Side-chain replacements in an antibody Fv modelled against a Pseudomonas DUF3144 protein

The starting design is an antibody Fv that sits across a helix and the adjoining loop of a DUF3144 domain-containing protein from Pseudomonas. Nothing here comes from binding measurements; every structure and every effect is predicted.

Target: MDVVAFKQFINDQIQLFAEKLGDAKHSSNDGVSLGKLTFYLAVRQSIDKKASEQDMGLVGAFNDTLQALGMVEPGKTFMSKLDT

Starting design: VH: QVQLTESGPGLVAPSQSLSITCTVSGFSLTDRNVHWVRQPPGKGLEWLVVIEYDDDKFYNSALKSRLSISKDNSKSQVFLKMNSLQTDDTAMYYCARNSAMPYWGQGTTLTVSS VL: DIELTQSPATLSVTPGDSVSLSCRASQSVRDSLHWYQQKSHESPRLLIKYAKTLQSGIPSRFSGSGSGTDFTLSINSVETEDFGMYFCQQSDDDPDTFGGGTKLEIK

Predicted complex (target, then binder):
């Protein structure tokens, strides 16, 4: 997956969960969709170099977890897994 | 591609029941809300009911006693039932996706006539 | 139920004219007001969602404005394919409701 396809995937996920949550009049208990939306928004803001400190914390903790699992090299981000 | 397709009986006698099916493709019924809307010949649109992705249901208050809705997520089908049909229930019946409805089926005509 | 009143009921114009169609809600619907076009023997076509957002694939001569109770659909320089019925719909409160429609016809 290249960076263009990854950005499209992130945008598609944001649209899915934003519509799912915003379209339902009483689904205030859908914490799973809210959590996913929050994370995908943080990823998009990071890609666009517009991340808040909270966005950086979310994405950073995810990246640190991947490094601890050996899935991402030290000093790299999960973005290094995209095709060039 | 998102697609919705209605199927129904076409002609029904008064006092009988309507059963119509909306078959969807290009999205999951666990992700999106589906509405039923009808339109009598030469008249405006009347919203009937929504079934939400989590299976919650909200009905047009004037019709609530006669309507029921259900779905089968695995078959990608939404089912509308209406009891005690009268001639003024004659209309085109549409299913549509989301509250701002970017996707509509082509509709199925119901005629209630003896 | 929230009643939506559309005016005028009929609007007769010449192609090239600019027009505004009104939708008034009986109580606030915030921005949850949507606009549809319907031509004879066709399904409704979403034009504007959430008062102001142009739906993908809709010409930029269409625009929406308003919030709360008073909403306007504007068509800048009407084209011959724009003639037909226009409906507003609110999705703020149950049940969802539609306006009675405005017919846009050639003068």
């Amino acid at each position: 997956m290249d960076v263009v396809a990854f950005k499209q995937f992130i945008n598609d996920q944001i649209q899915l969960f934003a519509e799912k949550l915003g379209d339902a009049k009483h689904s205030s208990n859908d914490g799973v969709s809210l959590g996913k939306l929050t994370f995908y928004l943080a990823v998009r803001q990071s890609i666009d170099k517009k991340a808040s400190e909270q966005d950086m914390g979310l994405v950073g903790a995810f990246n640190d977890t991947l490094q601890a699992l050996g899935m991402v090299e030290p000093g790299k981000t999960f973005m290094s897994k995209l095709d060039t | 591609q998102v697609q919705l397709t209605e199927s129904g009986p076409g002609l029904v006698a008064p006092s009988q029941s309507l059963s119509i099916t909306c078959t969807v493709s290009g999205f999951s019924l666990t992700d999106r809300n589906v509405h039923w809307v009808r339109q009598p010949p030469g008249k405006g649109l009347e919203w009937l009911v929504v079934i939400e992705y989590d299976d919650d249901k909200f009905y047009n208050s004037a019709l609530k006693s006669r309507l029921s809705i259900s779905k089968d997520n695995s078959k990608s089908q939404v089912f509308l039932k209406m009891n005690s049909l009268q001639t003024d229930d004659t209309a085109m019946y549409y299913c549509a996706r989301n509250s701002a409805m970017p996707y509509w089926g082509q509709g199925t005509t119901l005629t209630v006539s003896s | 139920d929230i009643e939506l009143t559309q005016s005028p009921a009929t609007l007769s114009v010449t192609p090239g004219d600019s027009v505004s169609l009104s939708c008034r809600a009986s109580q606030s619907v915030r921005d949850s007001l949507h606009w549809y076009q319907q031509k004879s023997h066709e399904s409704p076509r979403l034009l504007i969602k959430y008062a102001k957002t142009l739906q993908s694939g809709i010409p930029s001569r269409f625009s929406g404005s308003g919030s709360g109770t008073d909403f306007t659909l504007s068509i800048n320089s009407v084209e011959t394919e724009d003639f037909g019925m226009y409906f507003c719909q609110q999705s703020d409160d149950d049940p969802d409701t539609f306006g009675g429609g405005t017919k846009l016809e050639i003068k």

Binder residues carry H: or L: for the heavy or light chain, and target residues have no prefix. Numbering is sequential along each chain.

CDR-H1 lies along the helix, where H:D31 forms a salt bridge with K20, H:R32 forms one with E19, and both pack against L16. H:N33 and, from CDR-H3, H:S99 hydrogen-bond to D23. CDR-H2 reaches from K20 across the A24–H26 loop to D30, while L:D94 and L:D96 of CDR-L3 pair with K25. This design is the first lead.

1. Status of H:D31Y/H:D54N/H:S99N/L:D93E: predicted affinity diminished versus the starting design. The variant has no reliable pose, so its contacts are unknown. Tyrosine cannot supply the charge that H:D31 offers K20, and asparagine may crowd the place of H:S99 beside D23. The other replaced residues only graze H26 and K25. The starting design stays.

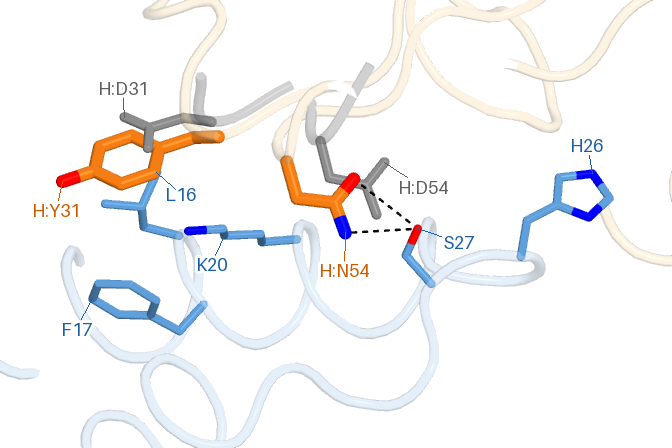
H:D31Y and H:D54N near L16, K20 and H26, with old side chains gray, new ones orange and target residues blue. In every panel, a dashed line is a polar contact in that particular model; only those that persist from model to model count as bonds in the text.

2. H:F58Y/H:N98H/L:P95S, applied to this binder, yields a tighter predicted binder and becomes the current lead. Tyrosine at H:58 packs against K25 as well as H26, histidine at H:98 keeps the packing on D23, and L:95 stays off the target. H:E52 gains packing on K25 and H:Y53 on D30, while H:R32 leaves L16 and L:D94 trades its K25 salt bridge for contact with H26. A closer fit around the loop may explain the gain.

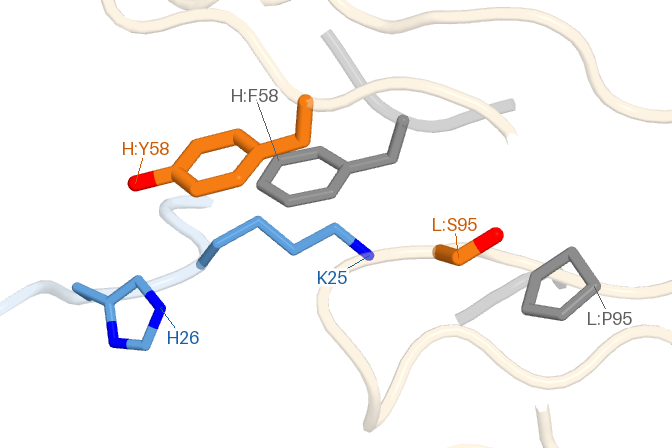
H:F58Y and L:P95S with K25 and H26.

3. The H:D31N/H:Y53D/H:Y58Q/L:D93G mutant should bind much less avidly than the current lead. No dependable pose emerges. The replacements remove the charge facing K20 and the aromatic rings that pack on K20, D30, K25 and H26. Aspartate at H:53 would also put a negative charge near D30, a likely source of repulsion.

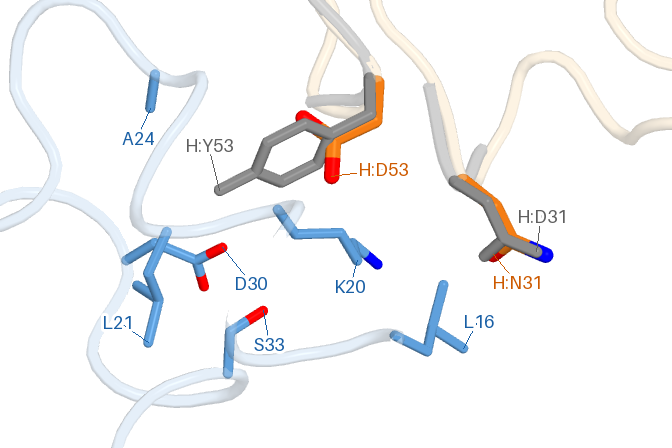
H:Y53D and H:D31N, overlaid on the earlier design's pose, near L16, K20 and D30.

4. Status of H:E52P/H:Y58I/L:D94N: computed affinity greatly diminished, with the Fv's position left uncertain. In the lead, all three residues grip the A24–H26 loop. Proline cannot reproduce the glutamate's hydrogen bond to the K25 backbone, isoleucine lacks a flat ring, and asparagine removes a charge beside H26. Their separate costs are unknown.

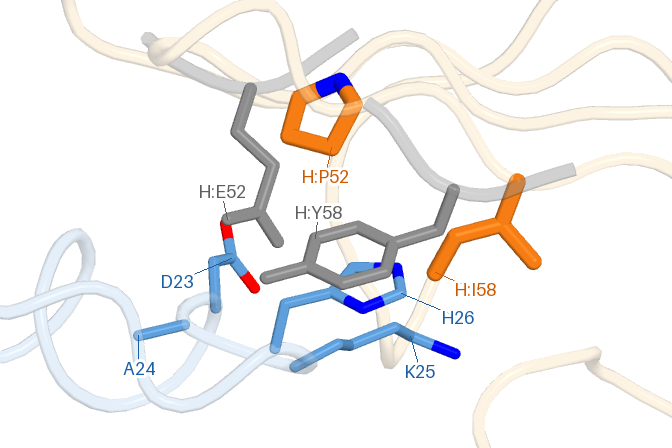
H:E52P and H:Y58I beside target residues D23 to H26.

5. H:D54N/H:P102R/L:D93S yields a tighter binder in the model and is carried forward as the current lead. H:D54 in CDR-H2 lies close to the like-charged D30, whereas the neutral asparagine just brushes N29 and D30, and H:D56 gains a hydrogen bond to N29. Relief of repulsion is a plausible cause, though not isolated. L:93 keeps its backbone hydrogen bond to K25, and H:102 makes no lasting contact.

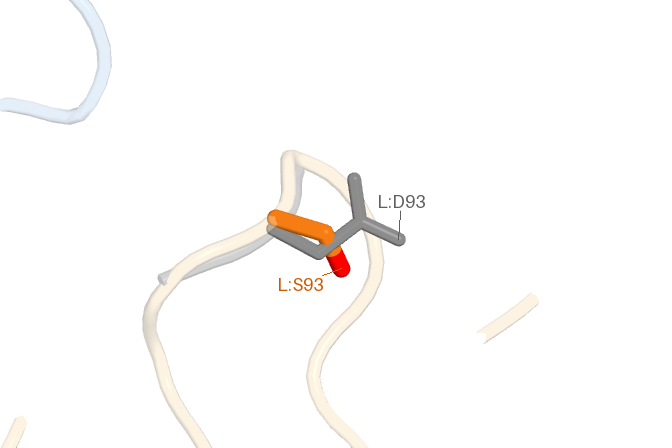
L:D93S, with no target residue near enough to be drawn.

6. The H:R32Y/H:H98N/L:S93D mutant should bind less avidly than the current lead, which stays. Tyrosine only skims E19, where arginine forms a salt bridge, and neighbouring H:N33 loses its hydrogen bond to the D23 backbone. The other replacements preserve their contacts with D23 and K25, so the lost charge pair is the likeliest explanation.

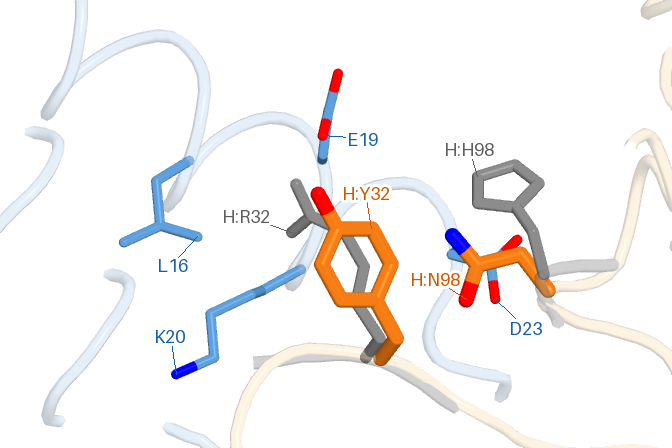
H:R32Y and H:H98N with L16, E19, K20 and D23.

7. Status of H:D31S/H:Y58F/L:D94G: predicted affinity sharply diminished. The model cannot place this variant with confidence. Phenylalanine at H:58 is compatible with the starting pose, which directs suspicion to the lost aspartates. Serine cannot form the salt bridge with K20, and glycine has no side chain to offer H26.

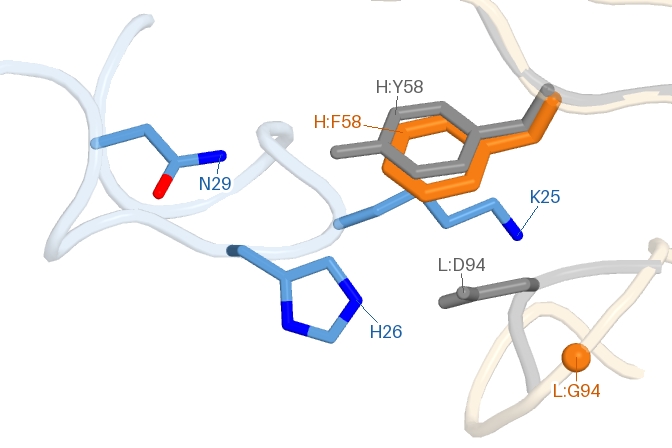
H:Y58F and L:D94G, overlaid on the earlier design's pose, near K25, H26 and N29.

8. H:D31N/H:E52I/H:Y53Q/H:H98Y, applied to the current lead, yields a far looser predicted binder with no settled pose. Contacts with K20, D23, the loop and D30 are all disturbed at once. Asparagine keeps the shape of H:D31 without its charge, and the isoleucine side chain cannot hydrogen-bond to the K25 backbone. So broad a change says little about any one replacement.

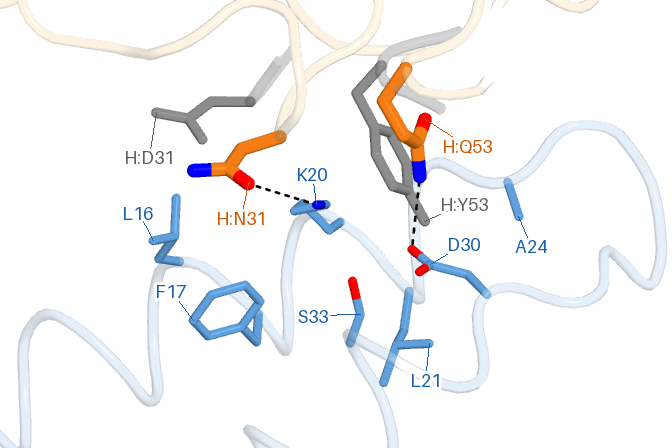
H:Y53Q and H:D31N among L16, K20, A24 and D30.

9. The H:E52D/H:Y58W/H:S99G/L:D94A mutant should bind far less avidly than the current lead. Its pose is again unreliable. Aspartate may be too short to reach the K25 backbone, and tryptophan too bulky beside K25 and H26. Glycine and alanine remove the side-chain groups that hydrogen-bond to D23 and H26, respectively.

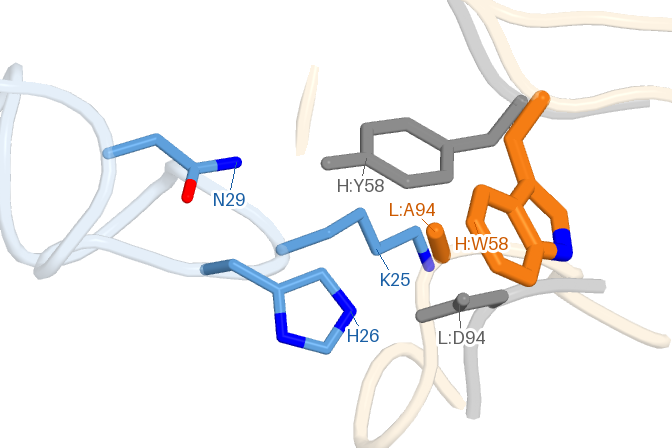
L:D94A and H:Y58W, overlaid on the earlier design's pose, beside K25, H26 and N29.

10. Status of H:H98N/L:D31N/L:K52T: predicted affinity about the same as that of the current lead, which is kept. Asparagine packs on D23 as histidine does, and the light-chain positions, in CDR-L1 and CDR-L2, make no steady contact before or after. H:98 appears to accept either residue, which strengthens the case against H:R32Y in variant 6.

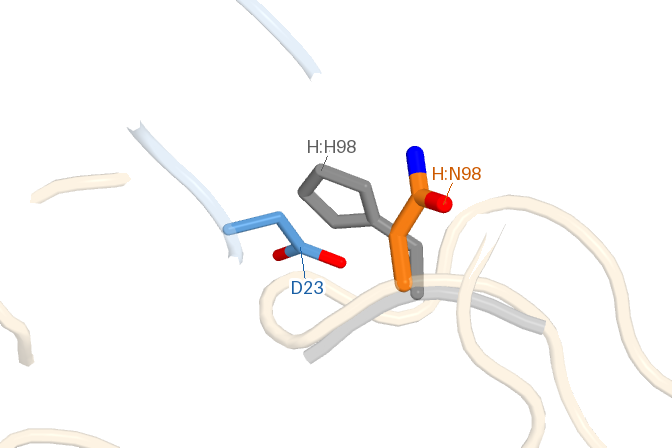
H:H98N next to D23.

11. H:D31T/H:Y53T/L:S91E yields a much looser binder in the model. The threonines still pack on L16 and K20, but the salt bridge to K20 and the hydrogen bond to D30 are gone. Glutamate at L:91 loses the backbone hydrogen bond to K25, despite its complementary charge. H:N33 and H:S99 also lose hydrogen bonds to D23, suggesting that the disturbance spreads to the centre of the site.

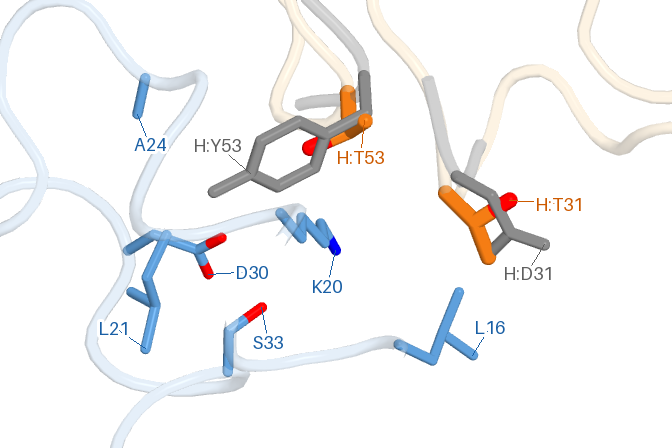
H:Y53T and H:D31T with L16, K20, A24 and D30.

12. The H:V34I/H:Y53Q/L:D31N/L:S32K mutant should bind more avidly, and it becomes the current lead. Glutamine at H:53 is long and polar enough to keep both the packing on K20 and the hydrogen bond to D30. H:D31 gains packing on K20, although H:53 no longer packs on D30, H:E52 no longer packs on K25, and H:D56 releases N29. The other replacements lie off the interface, and the contacts do not clearly explain the gain.

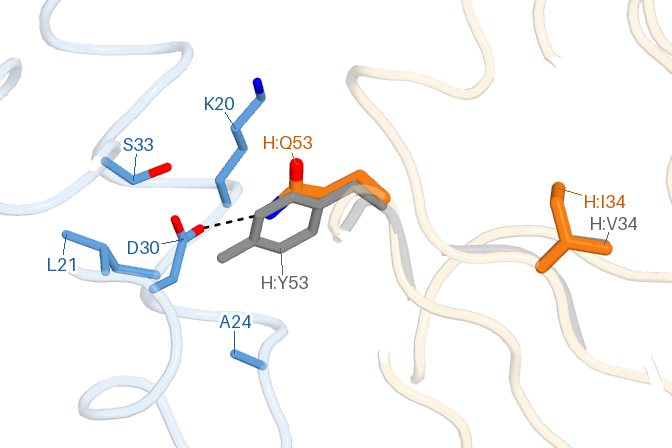
H:Y53Q and H:V34I near K20, A24 and D30.

13. Status of H:V50I/H:N54Q/H:S99A: computed affinity greatly diminished. H:50 still only grazes K25, and H:54 drifts from N29 and D30. Alanine at H:99 keeps the backbone hydrogen bond to D23 but lacks serine's hydroxyl. H:N33 also loses a bond to D23, and H:T30 its bond to K20. New hydrogen bonds from H:H98 to D23 and L:Y50 to G22 apparently fail to compensate.

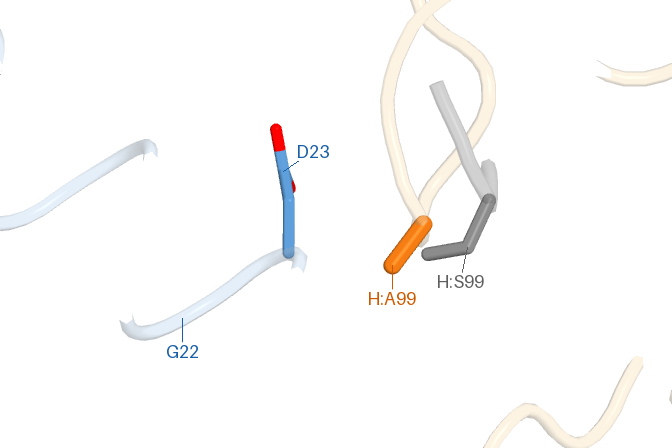
H:S99A beside G22 and D23.

14. H:N33I/H:Y58V/H:S99T/L:S93T, applied to the current lead, yields a far looser predicted binder that cannot be placed reliably. Every new side chain branches close to the backbone. Isoleucine removes the amide that bonds to D23, threonine adds a methyl group beside the same residue, and valine gives up the ring against K25 and H26. Lost polarity and crowding may both contribute.

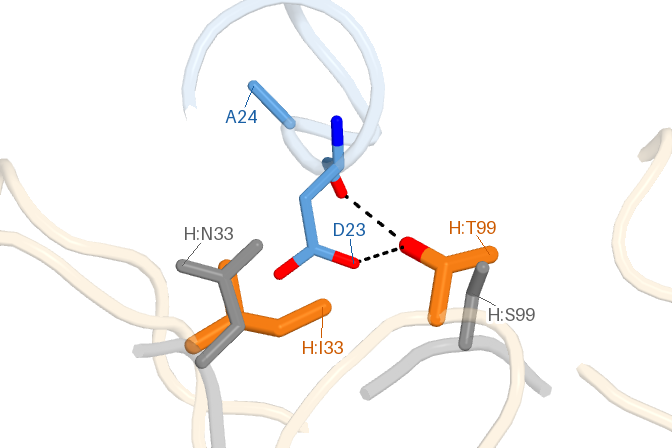
H:S99T and H:N33I near D23 and A24.

15. The H:R32Y/H:Q53Y/H:H98N mutant should bind much less avidly than the current lead. As in variant 6, the E19 salt bridge disappears along with the bond from H:N33 to the D23 backbone. Tyrosine at H:53 regains packing on D30, but H:D31 stops packing on K20. With H:98 still resting on D23, the arginine is again implicated, and reversing H:Y53Q may add to the cost.

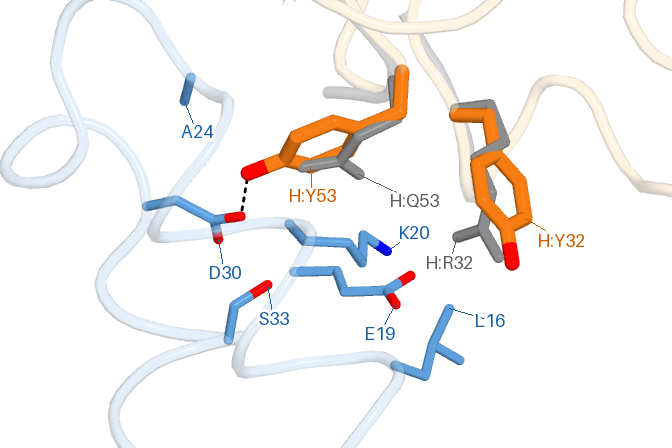
H:Q53Y and H:R32Y with L16, E19, K20 and D30.

16. Status of H:E52D/H:Q53Y/L:S93D: predicted affinity steeply diminished. Aspartate at H:52 keeps the charge but loses contact with A24 and the K25 backbone, probably because it is one methylene shorter. H:N33 loses a bond to D23. Tyrosine at H:53 adds contacts with K20 and D30, and L:93 holds its backbone bond. Both of these residues occur in earlier leads, leaving H:E52D the main suspect.

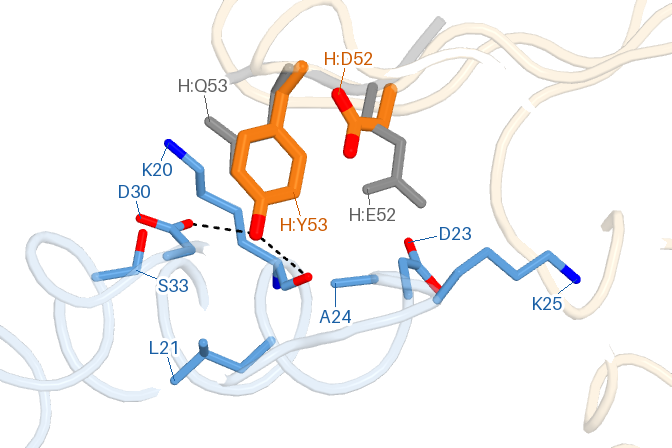
H:Q53Y and H:E52D with K20, D23, A24, K25 and D30.

17. H:T30Q/H:D31L/H:H98R/L:S91E yields a far looser binder in the model. Glutamine and leucine in CDR-H1 merely brush K20, giving up the backbone hydrogen bond and the salt bridge, while L:91 keeps its bond to K25. Arginine at H:98 leaves D23 to pair with E19, and H:N33 and H:S99 each lose a bond to D23. The new charge pair seems a poor exchange.

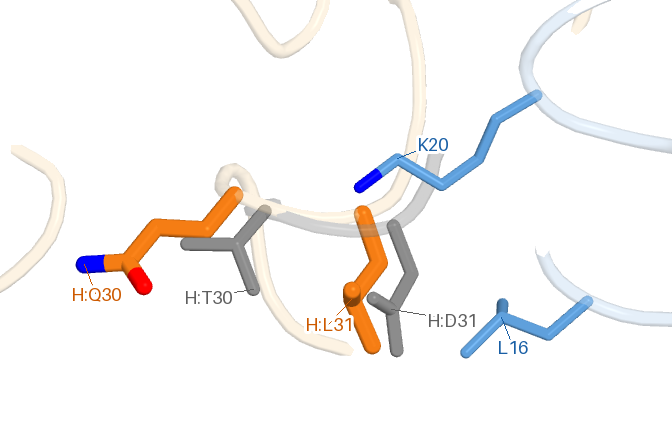
H:D31L and H:T30Q beside L16 and K20.

18. The H:E52G/L:Y50F/L:S93A mutant should bind far less avidly than the current lead. Glycine abandons A24 and the K25 backbone, H:N33 loses a bond to D23, and H:Q53 releases D30. The light-chain replacements keep their light touch on G22 and backbone bond to K25. As in variant 16, the missing glutamate is the probable cause.

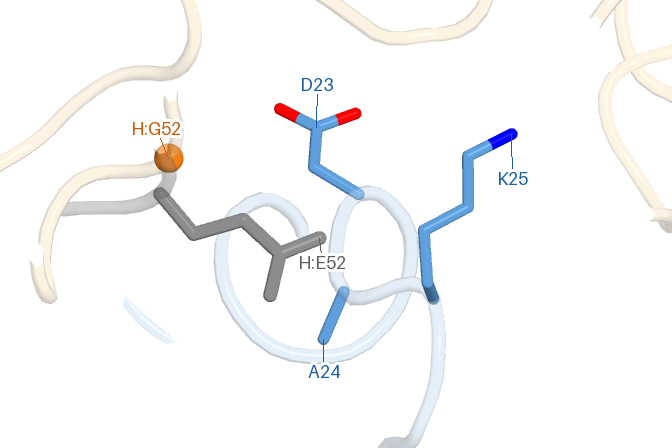
H:E52G near D23, A24 and K25.

The best design is variant 12, which has a confidently modelled interface and is predicted to bind far better than the start. It carries H:V34I/H:Y53Q/H:D54N/H:F58Y/H:N98H/H:P102R and L:D31N/L:S32K/L:D93S/L:P95S.

Final design: VH: QVQLTESGPGLVAPSQSLSITCTVSGFSLTDRNIHWVRQPPGKGLEWLVVIEQNDDKYYNSALKSRLSISKDNSKSQVFLKMNSLQTDDTAMYYCARHSAMRYWGQGTTLTVSS VL: DIELTQSPATLSVTPGDSVSLSCRASQSVRNKLHWYQQKSHESPRLLIKYAKTLQSGIPSRFSGSGSGTDFTLSINSVETEDFGMYFCQQSDSDSDTFGGGTKLEIK

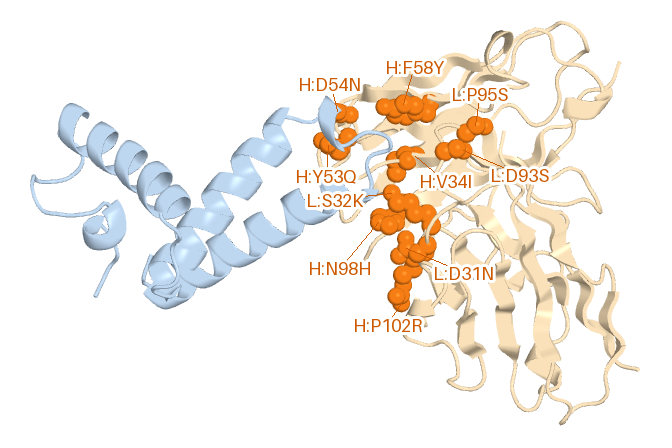
The final complex, with the target pale blue, the binder pale orange and side chains that differ from the start as orange spheres.

Because replacements are always tested together, the preferences at single positions are inferences. Along the helix, the predictions favor complementary charges: aspartate at H:31 for K20 and arginine at H:32 for E19. At D23 they favor small hydrogen-bond donors, asparagine at H:33 and serine at H:99, with histidine or asparagine packing alongside at H:98. For the A24–H26 loop they favor the full reach of glutamate at H:52, tyrosine at H:58, and aspartates at L:94 and L:96, with backbone bonds to K25 from L:91 and L:93. Near D30 they favor neutral polar residues, glutamine at H:53 and asparagine at H:54.

The changes to avoid, on these predictions, are removing either helix salt bridge, shortening H:52, placing acids near D30, putting glutamate at L:91, and disturbing the hydrogen bonds around D23, whose loss repeatedly accompanies weaker computed binding even when new contacts form elsewhere.